Client: Which surface of the target does this minibinder cover?

Consultant: On the bacterial aspartate carbamoyltransferase regulatory chain, it covers a strand edge, a neighbouring helix, nearby loops and the N-terminal tail. All structures and binding effects here are computed, not measured.

Client: Here is the target: MIKTRSVSAIDNGIVIDHIPAGQSLNIMRLLHVVNSKQRVTLGLNLRSTSLKLKDLIKIENRLLTPQEIEHVAIFAPGATISRIENFKVSEKFSCELPKTIRDVLVCPNQNCINHIESKGYFKLEGSSTQVKLRCFYCEKQFDRDQVEEICL

And the 91-residue starting binder: QTASEKNIALLDVLHDFASILPIPVTFDLDFGEINEIREGDILREAGETALDILLRAAEESAEDEEALERARRFAESLRRDVERVAAELDQ

Predicted starting complex, target first:
């Protein structure tokens, strides 16, 4: 059922923490969690040490593929992923943006063939503090905030 | 309506609630159980739970009675929206 109590202990699964507040729905869709019979803890508008609000997702009995981790990084830059095994954190890392990004971003150039024939395909350029994205189809470069995610 | 469509509608309502009032809320969702129950009823339960949390927070932080009454009126409006969506899901 739906309950308001916070943490249930999980034996195995993942925790995605430090999600920018409001992005957890996109991540739930991205990981196809709503199509499963999995048990999920969803924390919305939690306080963080940075004084910014964050979301948190805990999924029982789930592992993420490297590609799924890359896609999570697109929607939730700076998120951390903890793998839980036998009720303990066995691995913890920050999501990193990949060198190339497919399928989840939309080219801002309205004249790009991306809008006609294909899903997004971008190369990550620039620095970790000033991310630039180059569309493989029209070859134009954009700032990260100019490039929107697809609606899943 | 498929189970995934109903679960997406539930998440949309919870997300909209959280985006309007930035208070901390935690939900424990068992999609195995949720898929076996009418989605309208689950949405109504989730909505009432979230509204109770919101009203408790408003009662603790309101600066005067007028601010508290504004929060109550907002909660009533949100309750009506939840019921409208829940009724649509039941169809």
């Amino acid at each position: 059922m739906i309950k308001t109590r916070s943490v249930s202990a999980i034996d195995n699964g993942i925790v995605i923490d430090h999600i920018p507040a409001g992005q957890s729905l996109n991540i739930m869709r991205l990981l196809h969690v709503v199509n499963s019979k999995q048990r999920v803890t969803l924390g919305l508008n939690l306080r963080s040490t940075s004084l910014k609000l964050k979301d948190l997702i805990k999924i029982e009995n789930r592992l993420l593929t490297p590609q799924e981790i890359e896609h999570v990084a697109i929607f939730a830059p700076g998120a951390t992923i903890s793998r839980i095994e036998n009720f303990k954190v066995s691995e913890k890392f920050s999501c990193e943006l990949p060198k190339t990004i497919r399928d989840v971003l939309v080219c801002p150039n309205q004249n790009c063939i991306n809008h006609i024939e294909s899903k997004g395909y971008f190369k990550l350029e620039g620095s970790s503090t000033q991310v630039k994205l180059r569309c493989f189809y029209c070859e134009k470069q954009f700032d990260r905030d100019q490039v929107e995610e697809i609606c899943l | 309506q498929t189970a995934s469509e109903k679960n997406i509608a539930l998440l949309d309502v919870l997300h909209d609630f959280a985006s309007i009032l930035p208070i901390p809320v935690t939900f424990d969702l068992d999609f195995g159980e949720i898929n076996e129950i009418r989605e309208g009823d689950i949405l109504r339960e989730a909505g009432e739970t979230a509204l109770d949390i919101l009203l408790r927070a408003a009662e603790e932080s309101a600066e005067d009675e007028e601010a508290l009454e504004r929060a109550r009126r907002f909660a009533e409006s949100l309750r009506r929206d939840v019921e409208r969506v829940a009724a649509e899901l039941d169809q």

Is the S19Q, D28N, F31M, T49E mutant going to bind worse?

Consultant: No, it is predicted to bind far better and becomes the baseline. Binder Gln19 reaches target Gly22. On the binder's strand, Asn28 trades a salt bridge to target Arg39 for a hydrogen bond to target Thr41. Binder Met31 keeps target Val34 but sheds other hydrophobic contacts, while binder Glu49 only grazes the tail. No single swap can take the credit.

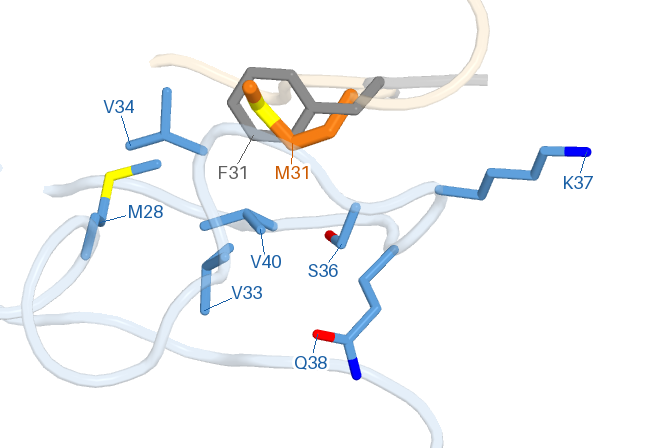
F31M beside target Val34 and Gln38, with the old side chain gray, the new orange and the target blue. Only one of the repeated predictions is pictured each time, with dashes for its possible hydrogen bonds; the text follows the consensus of the predictions, so the two can differ.

Client: Is I23S, P24S, F27M, L29K likely to gain or lose affinity?

Consultant: Likely to lose a lot, with no reliable placement on the target. In the baseline, binder Phe27 and Leu29 rest against target Ile2 and, respectively, Leu44 and Leu42. Lysine's charge probably suits that greasy patch poorly, though the other swaps may contribute.

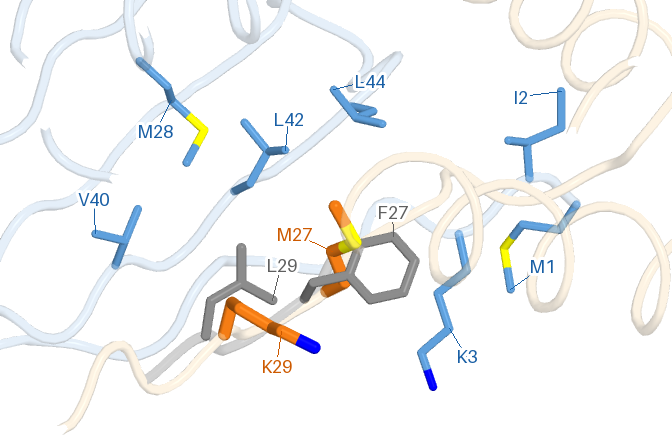
L29K and F27M near target Ile2, Leu42 and Leu44.

Client: Does A18W, N28L, N35E, E49D improve binding?

Consultant: No, predicted binding is far worse, and no clear complex emerges. Leucine cannot make binder Asn28's side-chain hydrogen bond to target Thr41, and tryptophan may crowd binder Ala18's spot against target Leu44.

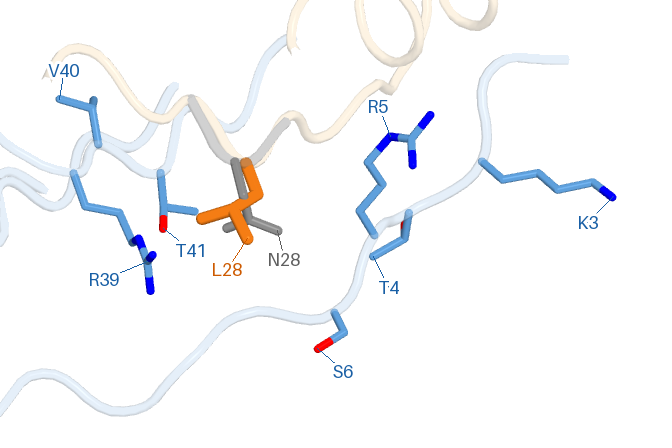
N28L near target Lys3, Arg5 and Thr41.

Client: Will F27T with E49R bind worse?

Consultant: Yes, far worse in the prediction, which cannot settle on a pose. Threonine probably cannot span target Ile2 and Leu44 as binder Phe27 does, although the charge reversal in the binder's third helix could also matter.

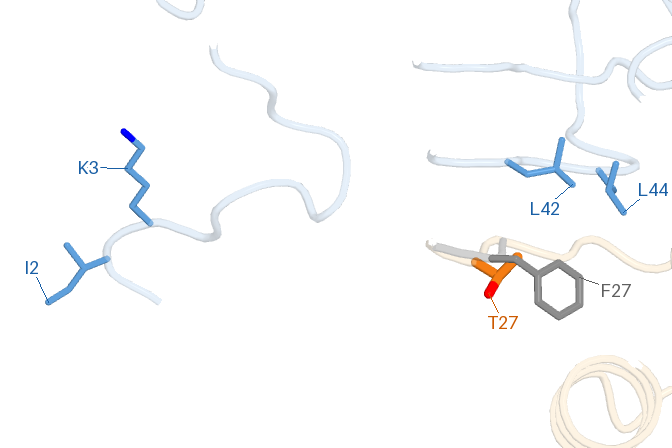
F27T near target Ile2 and Leu44.

Client: Should S4A with F27E gain or lose affinity?

Consultant: It is expected to lose heavily, and its placement is uncertain. Alanine cannot keep binder Ser4's hydrogen bond to target Asn35, and glutamate puts a charge where binder Phe27 meets hydrophobic side chains.

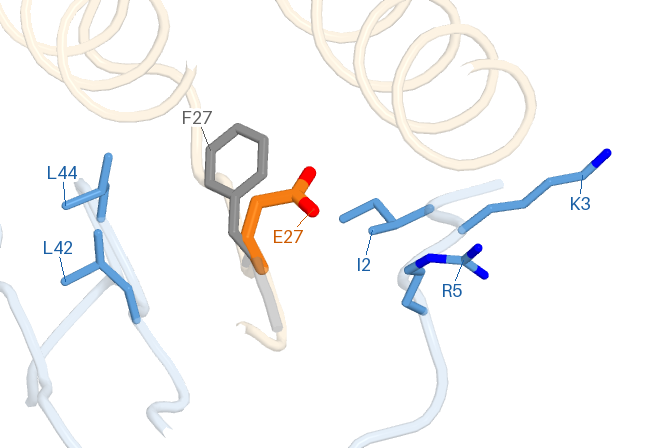
F27E near target Ile2, Leu42 and Leu44.

Client: Does I23L, F27Y, G32P, E33R help?

Consultant: No, modelled binding falls sharply, without a dependable pose. Tyrosine keeps the ring but brings a hydroxyl toward target Ile2 and Leu44. Proline may also distort the binder's second helix, where Glu33 normally holds target Met1.

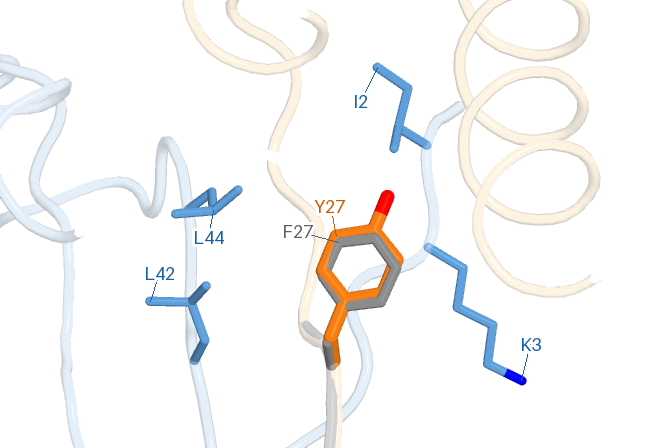
F27Y near target Ile2 and Leu44.

Client: Is P22I, L29K, G32Y, N35S going to bind worse?

Consultant: Yes, it is predicted far worse and finds no convincing fit. Lysine again replaces the binder leucine lying against target Ile2 and Leu42. Serine may also be too short for binder Asn35's hydrogen bonds to the backbone of target Val34 and Ser36.

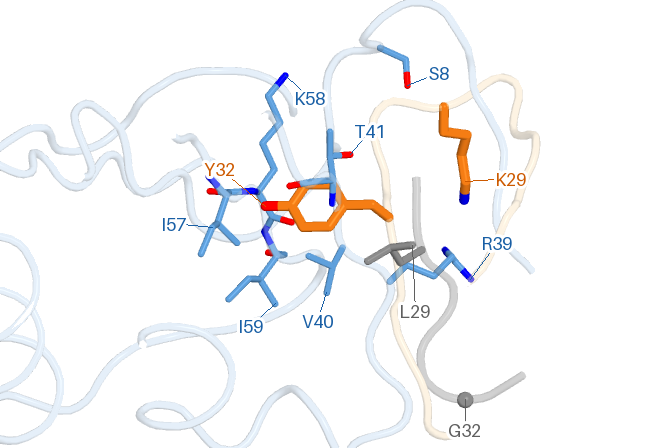
L29K and G32Y, laid onto the baseline's pose, with target Arg39, Val40 and Thr41.

Client: Gain or loss for D12E, G32T, N35L, I53W?

Consultant: Likely a large loss, with the pose unresolved. Glutamate could preserve binder Asp12's salt bridge to target Arg29, but leucine lacks binder Asn35's hydrogen-bonding amide. Tryptophan may be too bulky where binder Ile53 meets target Lys3 and Thr4.

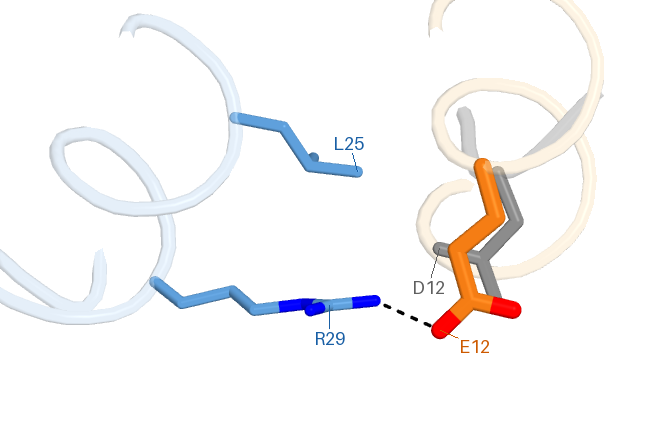
D12E near target Leu25 and Arg29.

Client: Does L11F with D12W make it bind better?

Consultant: Yes, predicted binding goes up, and this becomes the baseline. In the binder's first helix, Trp12 gives up the salt bridge and lies across target Leu25, Arg29 and Val34, while binder Phe11 loses leucine's contacts. The broad indole seems to take over that packing, though neither swap is tested alone.

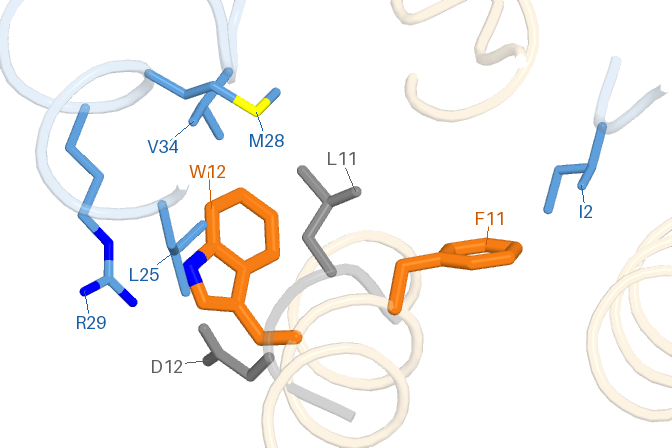
L11F and D12W near target Leu25, Arg29 and Val34.

Client: Will A18I with A50D bind worse?

Consultant: Yes, far worse by prediction, with no trustworthy complex. Binder Ala18 bonds through its backbone to target Asn45, and binder Ala50 touches target Ile2. Bulk at the former or charge at the latter could spoil a close fit.

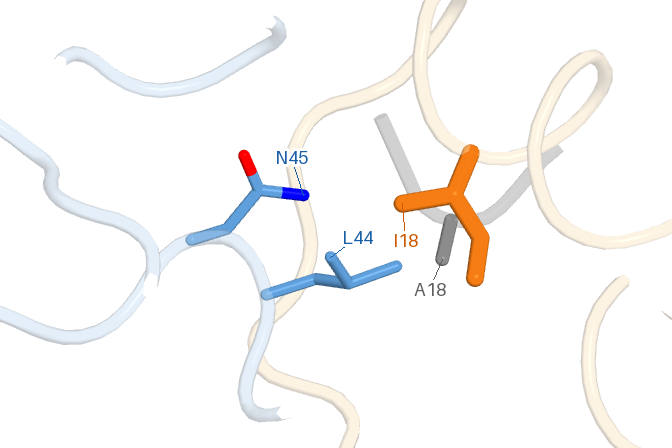
A18I near target Leu44 and Asn45.

Client: Would Q19W, F27I, N28T, E49D gain or lose affinity?

Consultant: The prediction is a large loss. Binder Trp19 forfeits glutamine's hydrogen bonds to target Gly22 and Asp55, and binder Ile27 no longer reaches target Leu44. Binder Thr28 keeps target Thr41 but loses backbone pairing with target Lys3, and binder Asp49 leaves target Ile2.

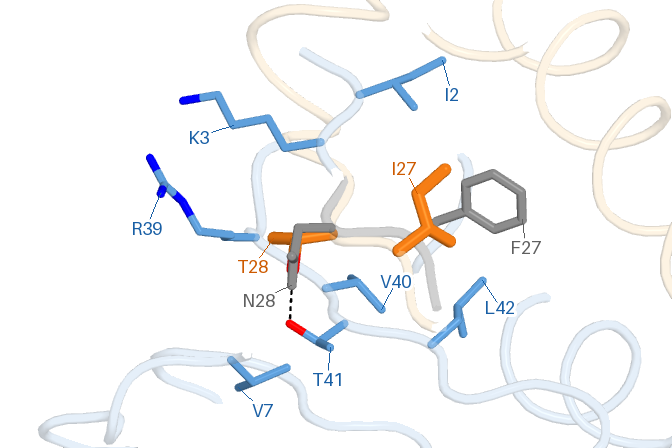
N28T and F27I near target Lys3, Thr41 and Leu42.

Client: Does F11L, T26V, L51A improve things?

Consultant: No, computed binding is far worse. Binder Leu11 regains target Leu25 and Val34, while binder Val26 keeps target Val7 but loses target Arg5 and Gly43. Binder Leu51 has no lasting target contact, so any harm from trimming it may act through the fold.

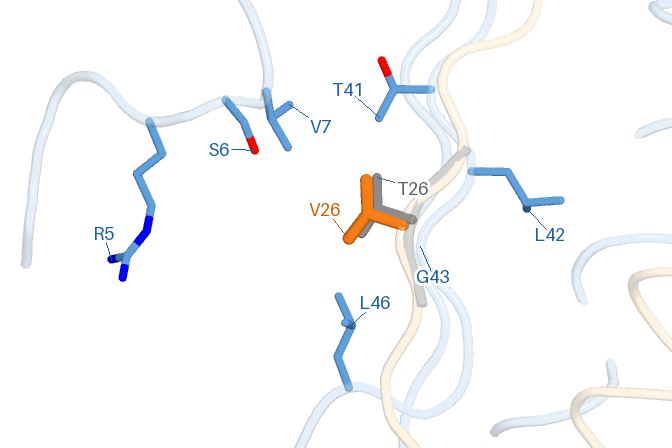
T26V near target Arg5, Val7 and Gly43.

Client: Is I20S with A50G going to bind worse?

Consultant: Yes, it is predicted much worse. Binder Gly50 loses alanine's contact with target Ile2, and binder Leu29 lets go of that residue too. Binder position 20 stays off the interface, but both swaps could destabilize their helices.

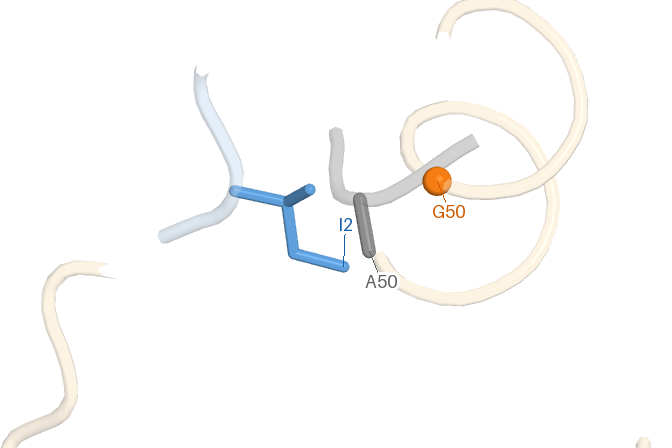
A50G near target Ile2.

Client: Is F11L, P22E, T26V likely to gain or lose?

Consultant: Likely to gain predicted affinity, so it becomes the baseline. In the binder's loop, Glu22 keeps target Leu53 but drops target Asn45. Binder Val26 touches target Arg5 and Val7, and binder Leu11 makes no consistent contact. The earlier F11L, T26V mutant carries L51A instead, suggesting that keeping Leu51, adding Glu22 or both matter. The contacts do not explain the gain.

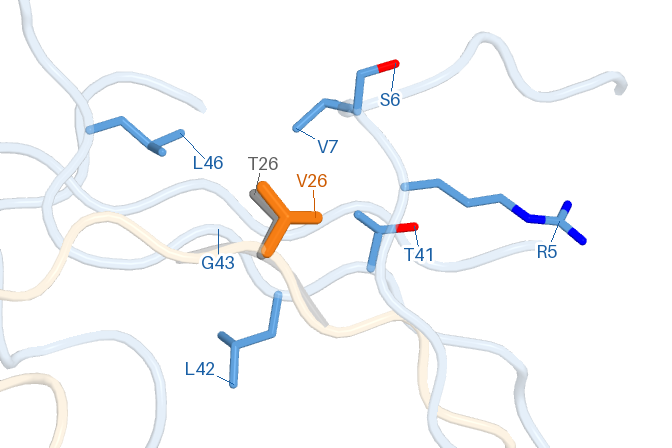
T26V beside target Arg5 and Val7.

Client: Does W12Y with Q19S bind better?

Consultant: No, predicted binding stays about the same, and the baseline stands. Binder Tyr12 still covers target Leu25 and Arg29, though not Val34. Binder Ser19 loses the hydrogen bonds to target Gly22 and Asp55, so these appear dispensable here.

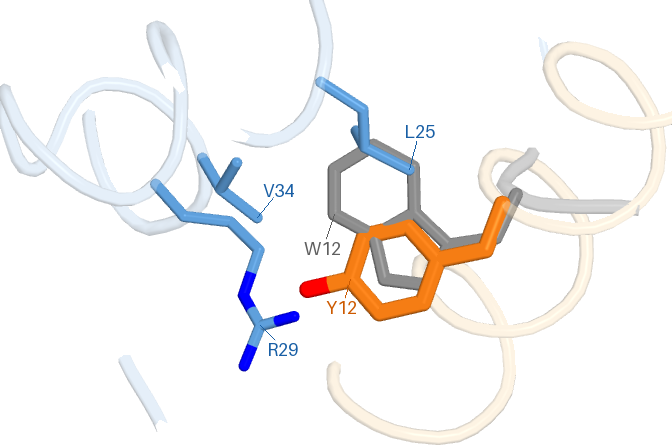
W12Y near target Leu25, Arg29 and Val34.

Client: Will A18Q with L29K bind worse?

Consultant: Yes, it is expected to be far worse, and its docking is unclear. Lysine again brings charge toward target Ile2 and Leu42, and glutamine may crowd binder Ala18's site beside target Asn45.

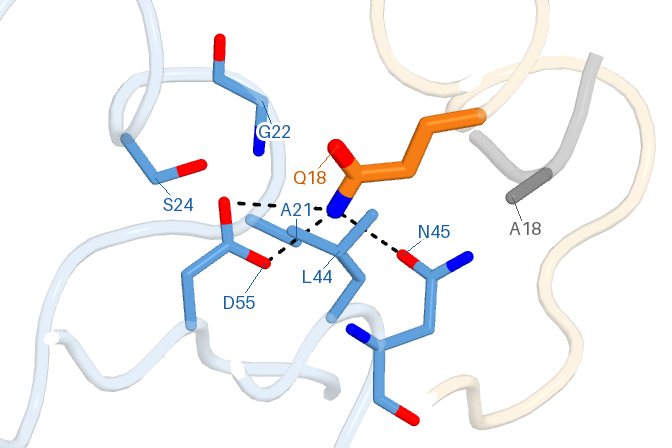
A18Q near target Leu44, Asn45 and Asp55.

Client: Does affinity rise or fall with A18V, E33Y, E36D, I37T?

Consultant: It is predicted to fall steeply. Binder Val18 keeps the backbone bond to target Asn45 and touches target Leu44, but neighbouring binder Gln19 loses its hydrogen bonds. Binder Tyr33 and Thr37 release target Met1, possibly loosening the tail, and binder Asp36 loses a glancing contact with target Lys37.

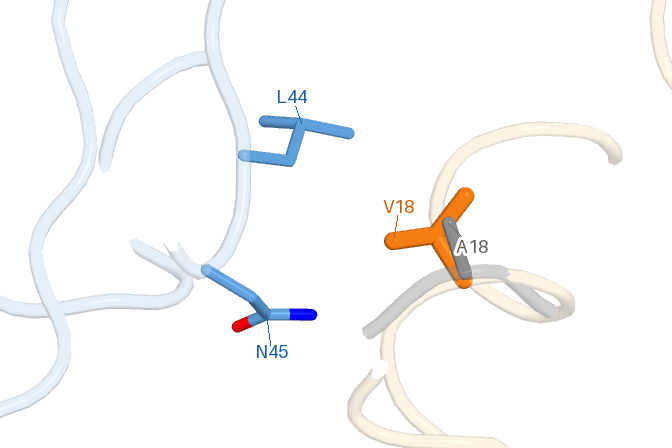
A18V near target Leu44 and Asn45.

Client: Which design comes out best?

Consultant: The baseline carrying D12W, S19Q, P22E, T26V, D28N, F31M and T49E, predicted to bind far better than the start: QTASEKNIALLWVLHDFAQILEIPVVFNLDMGEINEIREGDILREAGEEALDILLRAAEESAEDEEALERARRFAESLRRDVERVAAELDQ

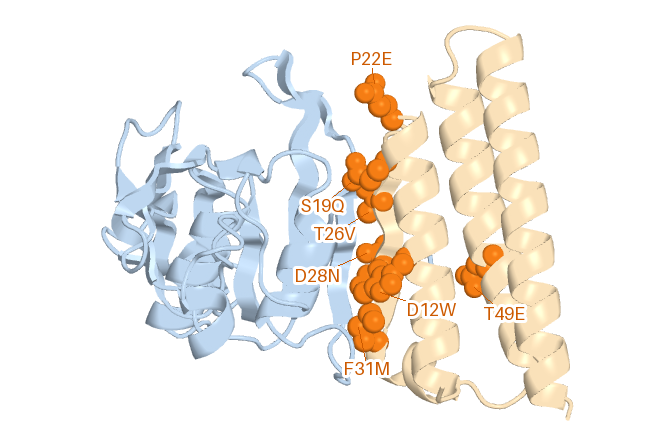
The final complex, with the target pale blue, the binder pale orange and changed side chains as orange spheres.

Client: What does this target want from a binder?

Consultant: The predictions favor a binder strand whose backbone pairs with target Val40, Leu42 and Leu44 on one side and the tail on the other. It carries hydrophobic Phe27 and Leu29, plus Asn28 to hydrogen-bond target Thr41. They also favor an aromatic at binder position 12 over target Leu25 and Arg29, binder Met31 and Asn35 beside target Val34, and small alanines at binder positions 18 and 50.

They disfavor replacing binder Phe27, putting lysine at 29, enlarging Ala18, trimming Leu51 or releasing target Met1 and Ile2. Each warning is an inference, because every mutant combines several swaps.